Our target is the flagellar protein FlgN from Zooshikella, possibly just one domain of it: MTIMPTTHSLKQFETLLLADLQLFDHLIVTLKAERQALKERDYSNLEAHISRKQSYLTSISQNANQRSKLFASLGLIPDATGFQQLLSFCDKAQKEHLESLWNALQSKLKESKHCNETNHRIISRTQLVVERFLRIYRGQPLTQKALYAKQGQTIHDATGRLIGTA

We start from this minibinder of 71 residues: SMEEYEAQERKLNQLEKELEEVKEDFLRKMEEYKDSPEAEEIRETYENHQEVAQLLKFLKDYNKNNKFFIN

The two are predicted to dock like this:
Amino acid sequence: MTIMPTTHSLKQFETLLLADLQLFDHLIVTLKAERQALKERDYSNLEAHISRKQSYLTSISQNANQRSKLFASLGLIPDATGFQQLLSFCDKAQKEHLESLWNALQSKLKESKHCNETNHRIISRTQLVVERFLRIYRGQPLTQKALYAKQGQTIHDATGRLIGTA
Amino acid sequence: SMEEYEAQERKLNQLEKELEEVKEDFLRKMEEYKDSPEAEEIRETYENHQEVAQLLKFLKDYNKNNKFFIN
């Protein structure tokens, strides 16, 4: 059974949306800093970027749980359908405001996922460089004769070119 | 998942072992050929191996720090 939202409940929801928007802004900045550190191989700052990322993700998860509890207390499913039901109790100004915040949140979520996927691809490509180096090196006989014949050509190709790409 | 993290950690550890074996071979070759015309090419190849080893250390550090993000 759906319970009529109070002014307090609507203010609570708005507050959670505003907090999440700020957290996602910070997360996106952190993900972009992580990406730059990955590209530059800046190991000295990488742990700090990852730690901040974890902190923001934890706060976002906690706020999502609070939004779900708020929706449950109102008899609503915490999804887009529940959000539309919540809006049906709002006047035009409240509806437009909350829709704007909700849409901004969805956009920032999409952007954060994209940034994370980009960072994952950089990590995956870096791992492929290591794997390719080992595969090329192991594909050569390491006898003295084979080393002379292949070192000048194959090892240069495996190391000089593969290491230079990220 | 924790399973995916553990599988990735095992894979990176195996790559590290393989890279160490390659390093031992390079060190042997550098000594064997130190006075030959190939010595500079062997040294350059070892420098590239050192860079790959740093990439692997980076990958292991990244994976270890990201195990808390696997939800």

The site is helical. The binder's first helix runs along target residues Q127 to R138. Its second reaches from the target's F133, past I123, to a patch around the target's Y43, I50 and K53. All structures and binding effects here are model predictions, and experiments might show something different. Each round alters the best design so far, which we call the template, and is compared with it.

With F26L+V52M, our first round, the binder is predicted to hold the target more tightly. Binder L26 keeps the target's Y137 but gives up F133, while M52 adds the target's V129 to V130 and F133. The pose shifts, bringing binder V22 and N48 against target F133. The pair may fit better around that ring, though neither change can be credited alone. This becomes the template.

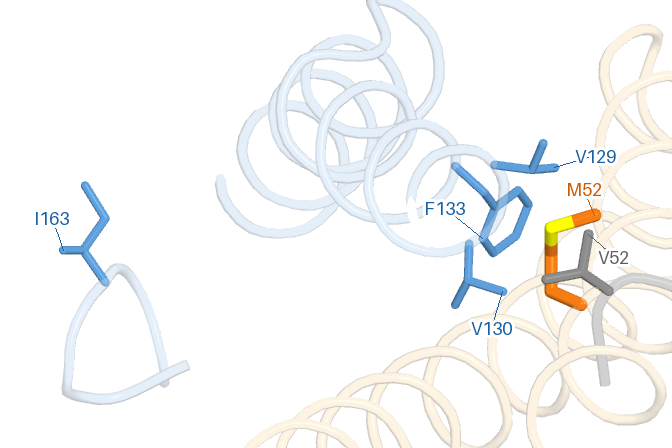
V52M, with the old side chain in gray, the new in orange, and target V129, V130 and F133 in blue. Dashes in these pictures mark polar contacts in a single prediction; some don't hold up in repeat predictions, and the text doesn't count them.

The L59H+N65Q variant shows greatly improved predicted binding. Binder H59 stays against target I123 and Q127 but leaves T126. Binder Q65 hydrogen-bonds to the target's K53, Q54 and I50 backbone, and touches L57. Glutamine's extra carbon plausibly puts its amide within reach of these partners. However, two residues change and the pose moves again, drawing binder E51 and Q54 onto target Y43. We carry both changes forward.

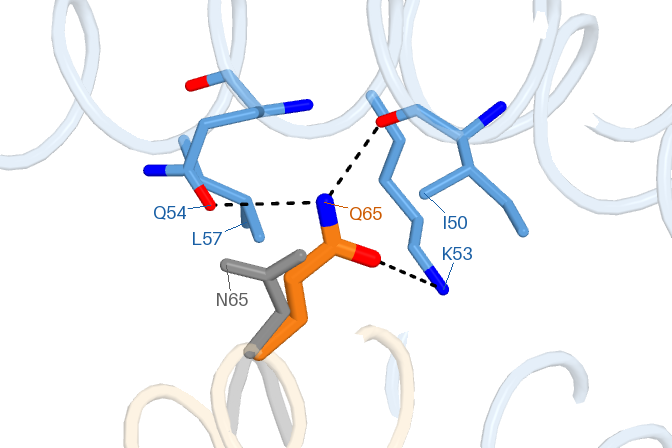
N65Q, with the old binder laid onto the new pose, beside target I50, K53, Q54 and L57.

For N48Q+M52V, the prediction is essentially no change in affinity. Binder Q48 meets target F133 just as asparagine does. The shorter V52 loses target V129, and binder E51 and Q54 leave target Y43, while binder L15 gains target V130. The interface seems to tolerate that trade, and the template stays.

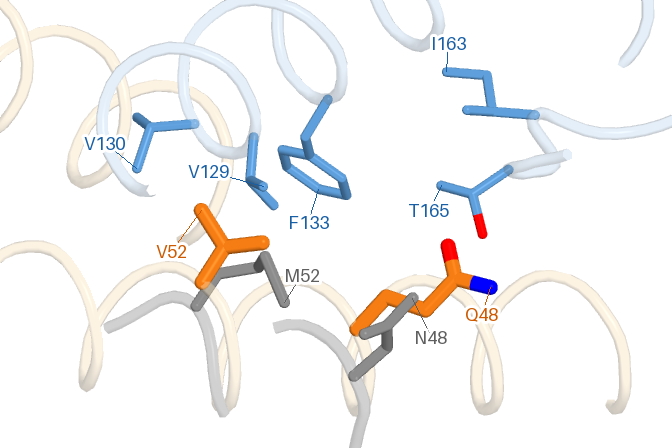
N48Q+M52V near target V129, V130 and F133.

With F58L, we expect the binder to hold on more loosely. The template's F58 spans target Y43, L46, E47 and I50, whereas leucine reaches only the first two. Binder E51 also loses its hydrogen bond to target Y43. Since this is a single change, we can infer that the patch prefers a broad ring to a smaller hydrophobic group. We keep F58.

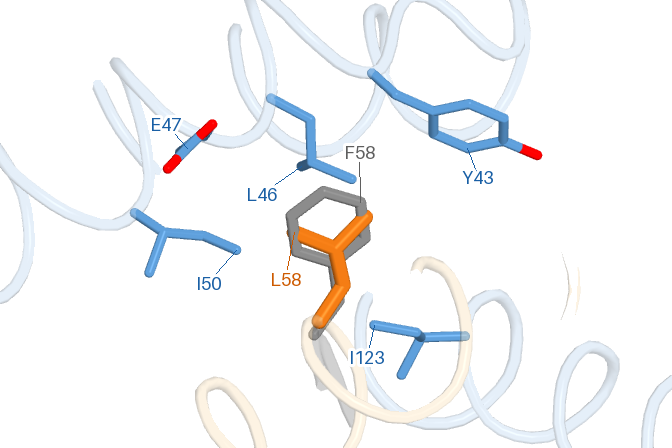
F58L among target Y43, L46, E47 and I50.

The K11R+Q65D variant shows reduced binding in the model. Binder position 11 only grazes the target with either residue. Binder D65 forms a salt bridge with target K53 but gives up glutamine's hydrogen bonds. A charge pair may be a poor substitute for that network, although R11 could contribute. We take neither change.

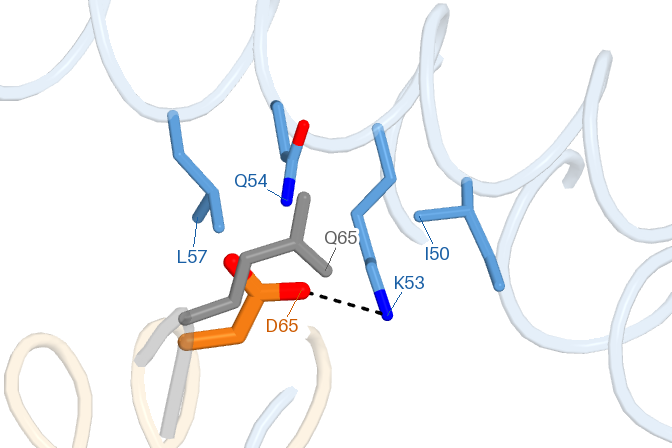
Q65D facing target I50, K53, Q54 and L57.

For D25L+M52W, the predicted outcome is a large loss of affinity. Binder L25 still touches target Y137 but cannot hydrogen-bond to it as aspartate does. Binder W52 keeps methionine's partners, yet its neighbours N48 and H49 come away from target F133. Crowding by tryptophan, the missing bond, or both could be responsible, and the template stands.

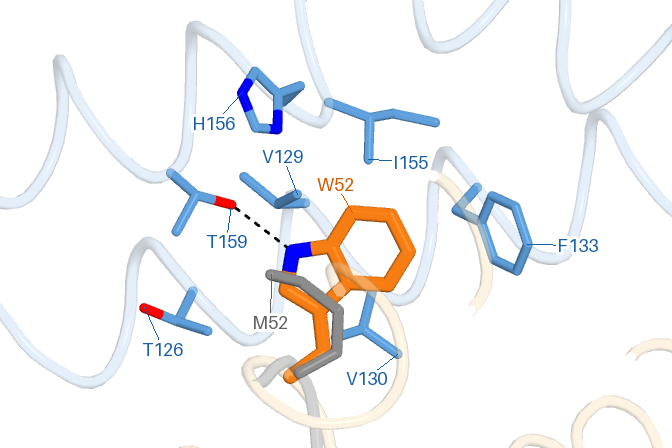
M52W with target T126, V129, V130 and F133.

Given Y33H+M52V, the binder is expected to bind about as well as the template. Binder position 33 has no stable contact either way, and V52 again lets go of target V129. Valine has now been tolerated in two pairings, suggesting that methionine's extra reach matters little here. The template is unchanged.

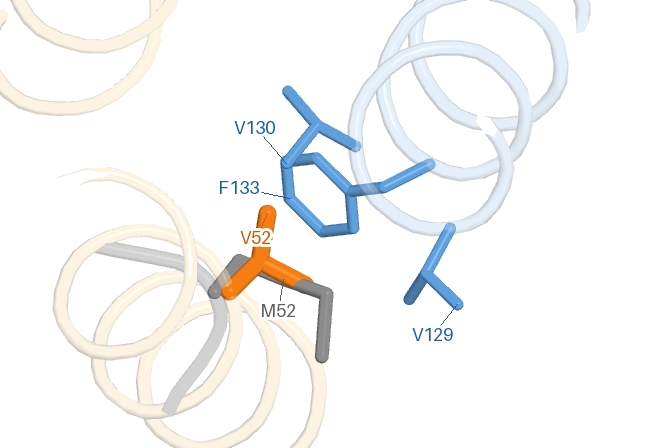
M52V against target V129, V130 and F133.

The N48F+Q65L variant shows sharply reduced predicted binding. Binder F48 keeps target F133 and adds I155 and T159. Binder L65 still lies against target K53, Q54 and L57, but its side chain cannot form hydrogen bonds. Losing those is a plausible cost, though we cannot separate it from the new ring at 48. We drop both.

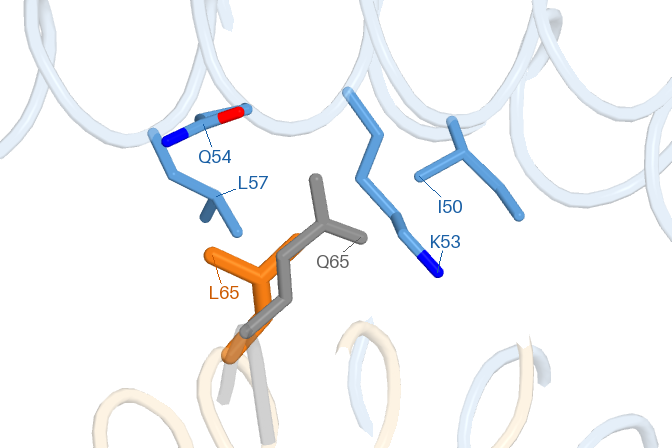
Q65L beside target I50, K53, Q54 and L57.

For K29R+N48L, computed affinity is about the same. The binder's K29 rests on L142 in a target loop, whereas arginine only brushes that residue, Y137 and Y148. Binder L48 retains target F133 and picks up I155. These exchanges appear to be minor or to cancel, so we stay with the template.

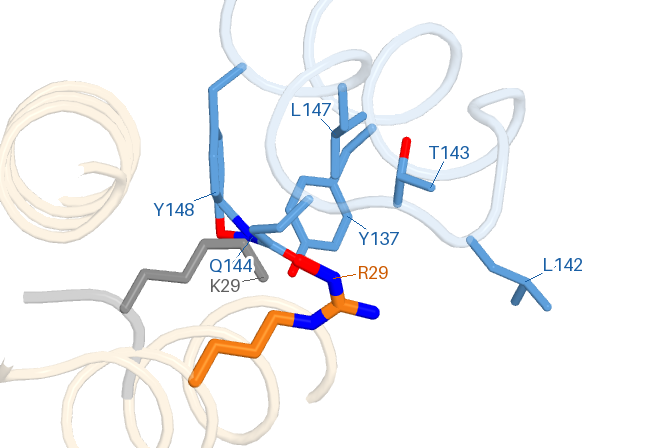
K29R near target Y137, L142 and Y148.

With L26I+Q54E, the binder is predicted to bind far more loosely. Binder I26 still meets target Y137, and binder E54 still meets target Y43. But the pose shifts, parting binder E51 from target Y43 and binder F58 from target I50. Altered branching or the added negative charge might drive this; the changed residues' own contacts do not explain it. Neither is kept.

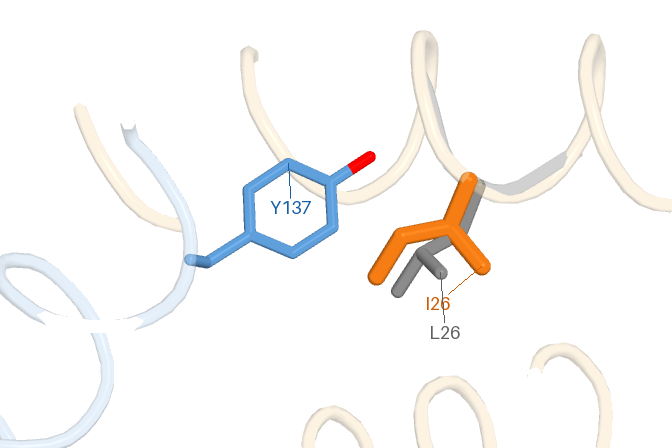
L26I at target Y137, with the old binder laid onto the new pose.

The L19F+H49N variant shows much weaker modelled binding. Binder F19 touches the same target residues as leucine, V130, F133 and L134, and binder N49 stays on F133. Around them, binder V22 and T45 lose target F133, and binder L55 loses target T126. Perhaps the larger ring props the helices apart, or asparagine supports them less well than histidine. We keep the template.

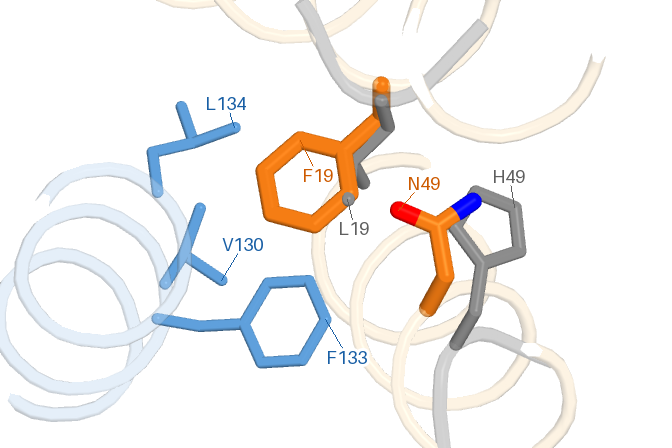
L19F+H49N around target V130, F133 and L134.

For E18D+Q65W, the prediction is a steep fall in affinity. Binder D18, though shorter, preserves the salt bridge to target R138. Binder W65 contacts target Q54 and L57 but loses K53 and all of glutamine's hydrogen bonds. That points toward position 65 without isolating it, and we set the pair aside.

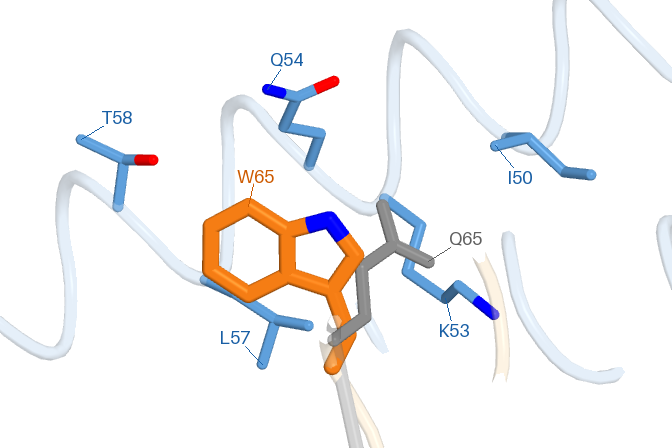
Q65W alongside target I50, K53, Q54 and L57.

With L55F, we expect a looser hold on the target. The binder's L55 touches target Y43 and T126, and phenylalanine adds I123 and Q127. Meanwhile, binder N48 loses target F133, M52 loses target V129, and E51 loses its hydrogen bond to target Y43. The extra bulk seems to gain local contact at the expense of the wider fit. Leucine stays.

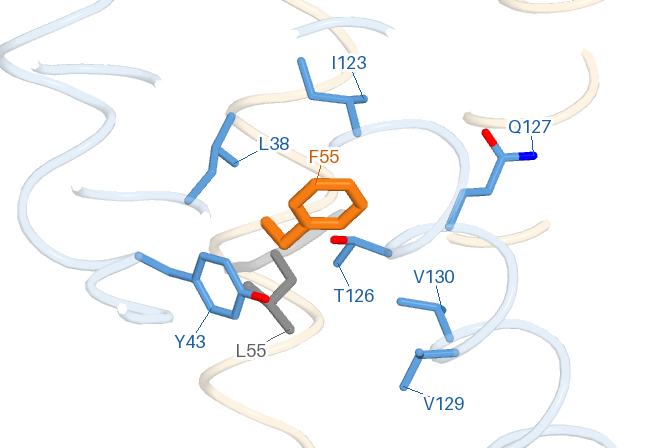
L55F among target Y43, I123, T126 and Q127.

The Y62M variant shows improved binding in the model. The template's Y62 hydrogen-bonds to target N116 and to the backbone at N116 and H120. Methionine gives those up, keeps target N119 and I123, and reaches target E34 and I50; binder H59 also gains target S124. A flexible nonpolar chain apparently suits this space between helices better than a rigid ring with a polar tip. This is our new template.

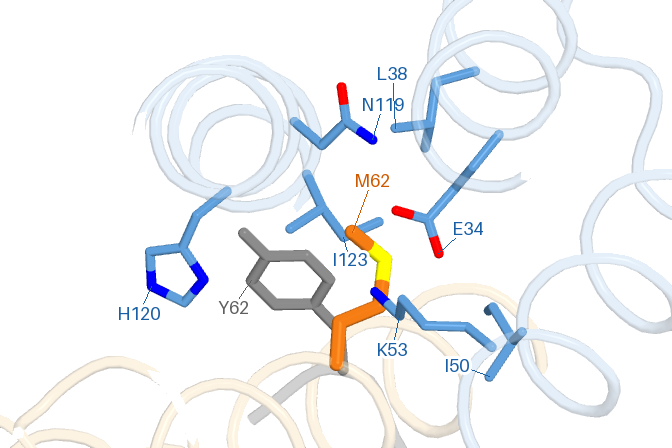
Y62M surrounded by target E34, I50, N119, H120 and I123.

For E18Y+Q65M, the predicted outcome is a loss of affinity. Binder Y18 remains on target L134 but has no charge to pair with R138. Binder M65 covers target I50, K53, Q54 and L57 without hydrogen-bonding to them. Both changes remove polar interactions, so either could account for the decline. We adopt neither.

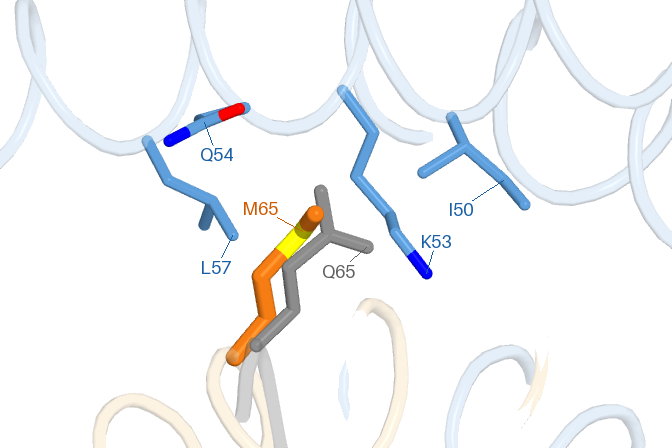
Q65M against target I50, K53, Q54 and L57.

Carrying F58D+Q65R, the binder is expected to bind much more loosely. Binder D58 retains only target L46, putting a charge where the ring covered a largely hydrophobic patch. Binder R65 loses glutamine's hydrogen bonds and sits against target K53, which is also positive. Both look unfavourable, and the template stands.

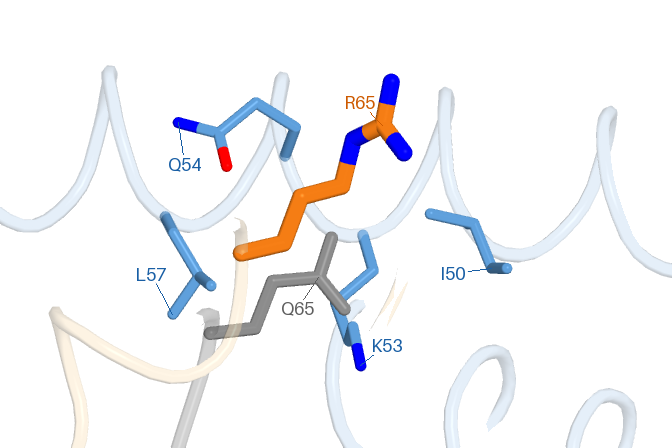
Q65R next to target I50, K53, Q54 and L57.

The K29L+E41K variant shows roughly unchanged predicted binding. Binder L29 only skims target Y137, L142 and T143, while binder K41 reaches target L142, where glutamate had no lasting contact. One might compensate for the other, or this loop may matter little. We leave the template as it is.

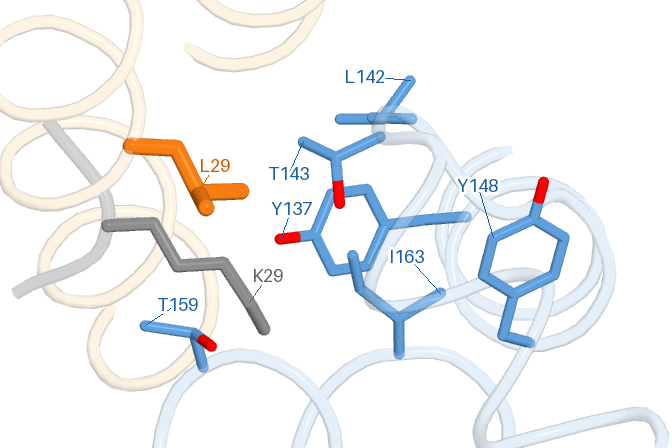
K29L near target Y137, L142 and T143.

For K29L alone, the prediction is again no real change in affinity. Leucine leaves target L142 for glancing contacts with Y137 and A146. So K41 is not needed as compensation, and the binder's contact from K29 to the loop looks dispensable. The change is not carried forward.

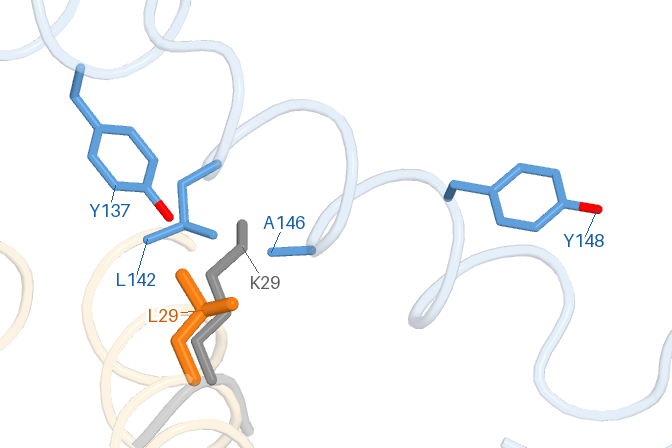
K29L with target Y137, L142, A146 and Y148.

Our best design overall therefore carries F26L+V52M+L59H+Y62M+N65Q. It is predicted to bind far better than the start, and its interface is modelled with confidence. Here is its sequence: SMEEYEAQERKLNQLEKELEEVKEDLLRKMEEYKDSPEAEEIRETYENHQEMAQLLKFHKDMNKQNKFFIN

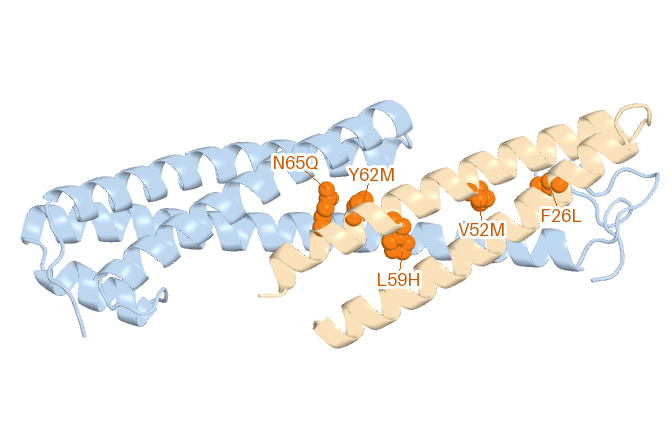
The whole final complex, with the target pale blue, the binder pale orange, and side chains that differ from the start as orange spheres.

So what does this target want? On the binder's second helix, the predictions favor an aromatic ring at 58, spread across target Y43, L46 and I50, and a flexible methionine at 62, between target I50 and I123. At binder 55 they prefer leucine to phenylalanine. Single changes support all three. They also favor glutamine at binder 65, hydrogen-bonded to the target's K53, Q54 and I50 backbone, which arrives together with binder H59. Every variant replacing that glutamine fares worse, though each carries a second change.

Around the target's V130, F133 and Y137, the favored design uses medium-sized hydrophobic side chains, the binder's L19, L26 and M52, with valine apparently acceptable at 52. Beside them, binder E18 pairs with target R138 and binder D25 hydrogen-bonds to target Y137. Binder positions 29, 33 and 41 look permissive, and 48 appears to accept glutamine or leucine.

The predictions argue against shrinking binder 58 or enlarging 55. Less directly, because the evidence comes from pairs, they argue against losing the amide at 65, placing large rings at 19, 48 or 52, and making L26I+Q54E. Touching more of the target is not enough for better predicted binding: a side chain has to suit its own patch and fit with the rest of the interface.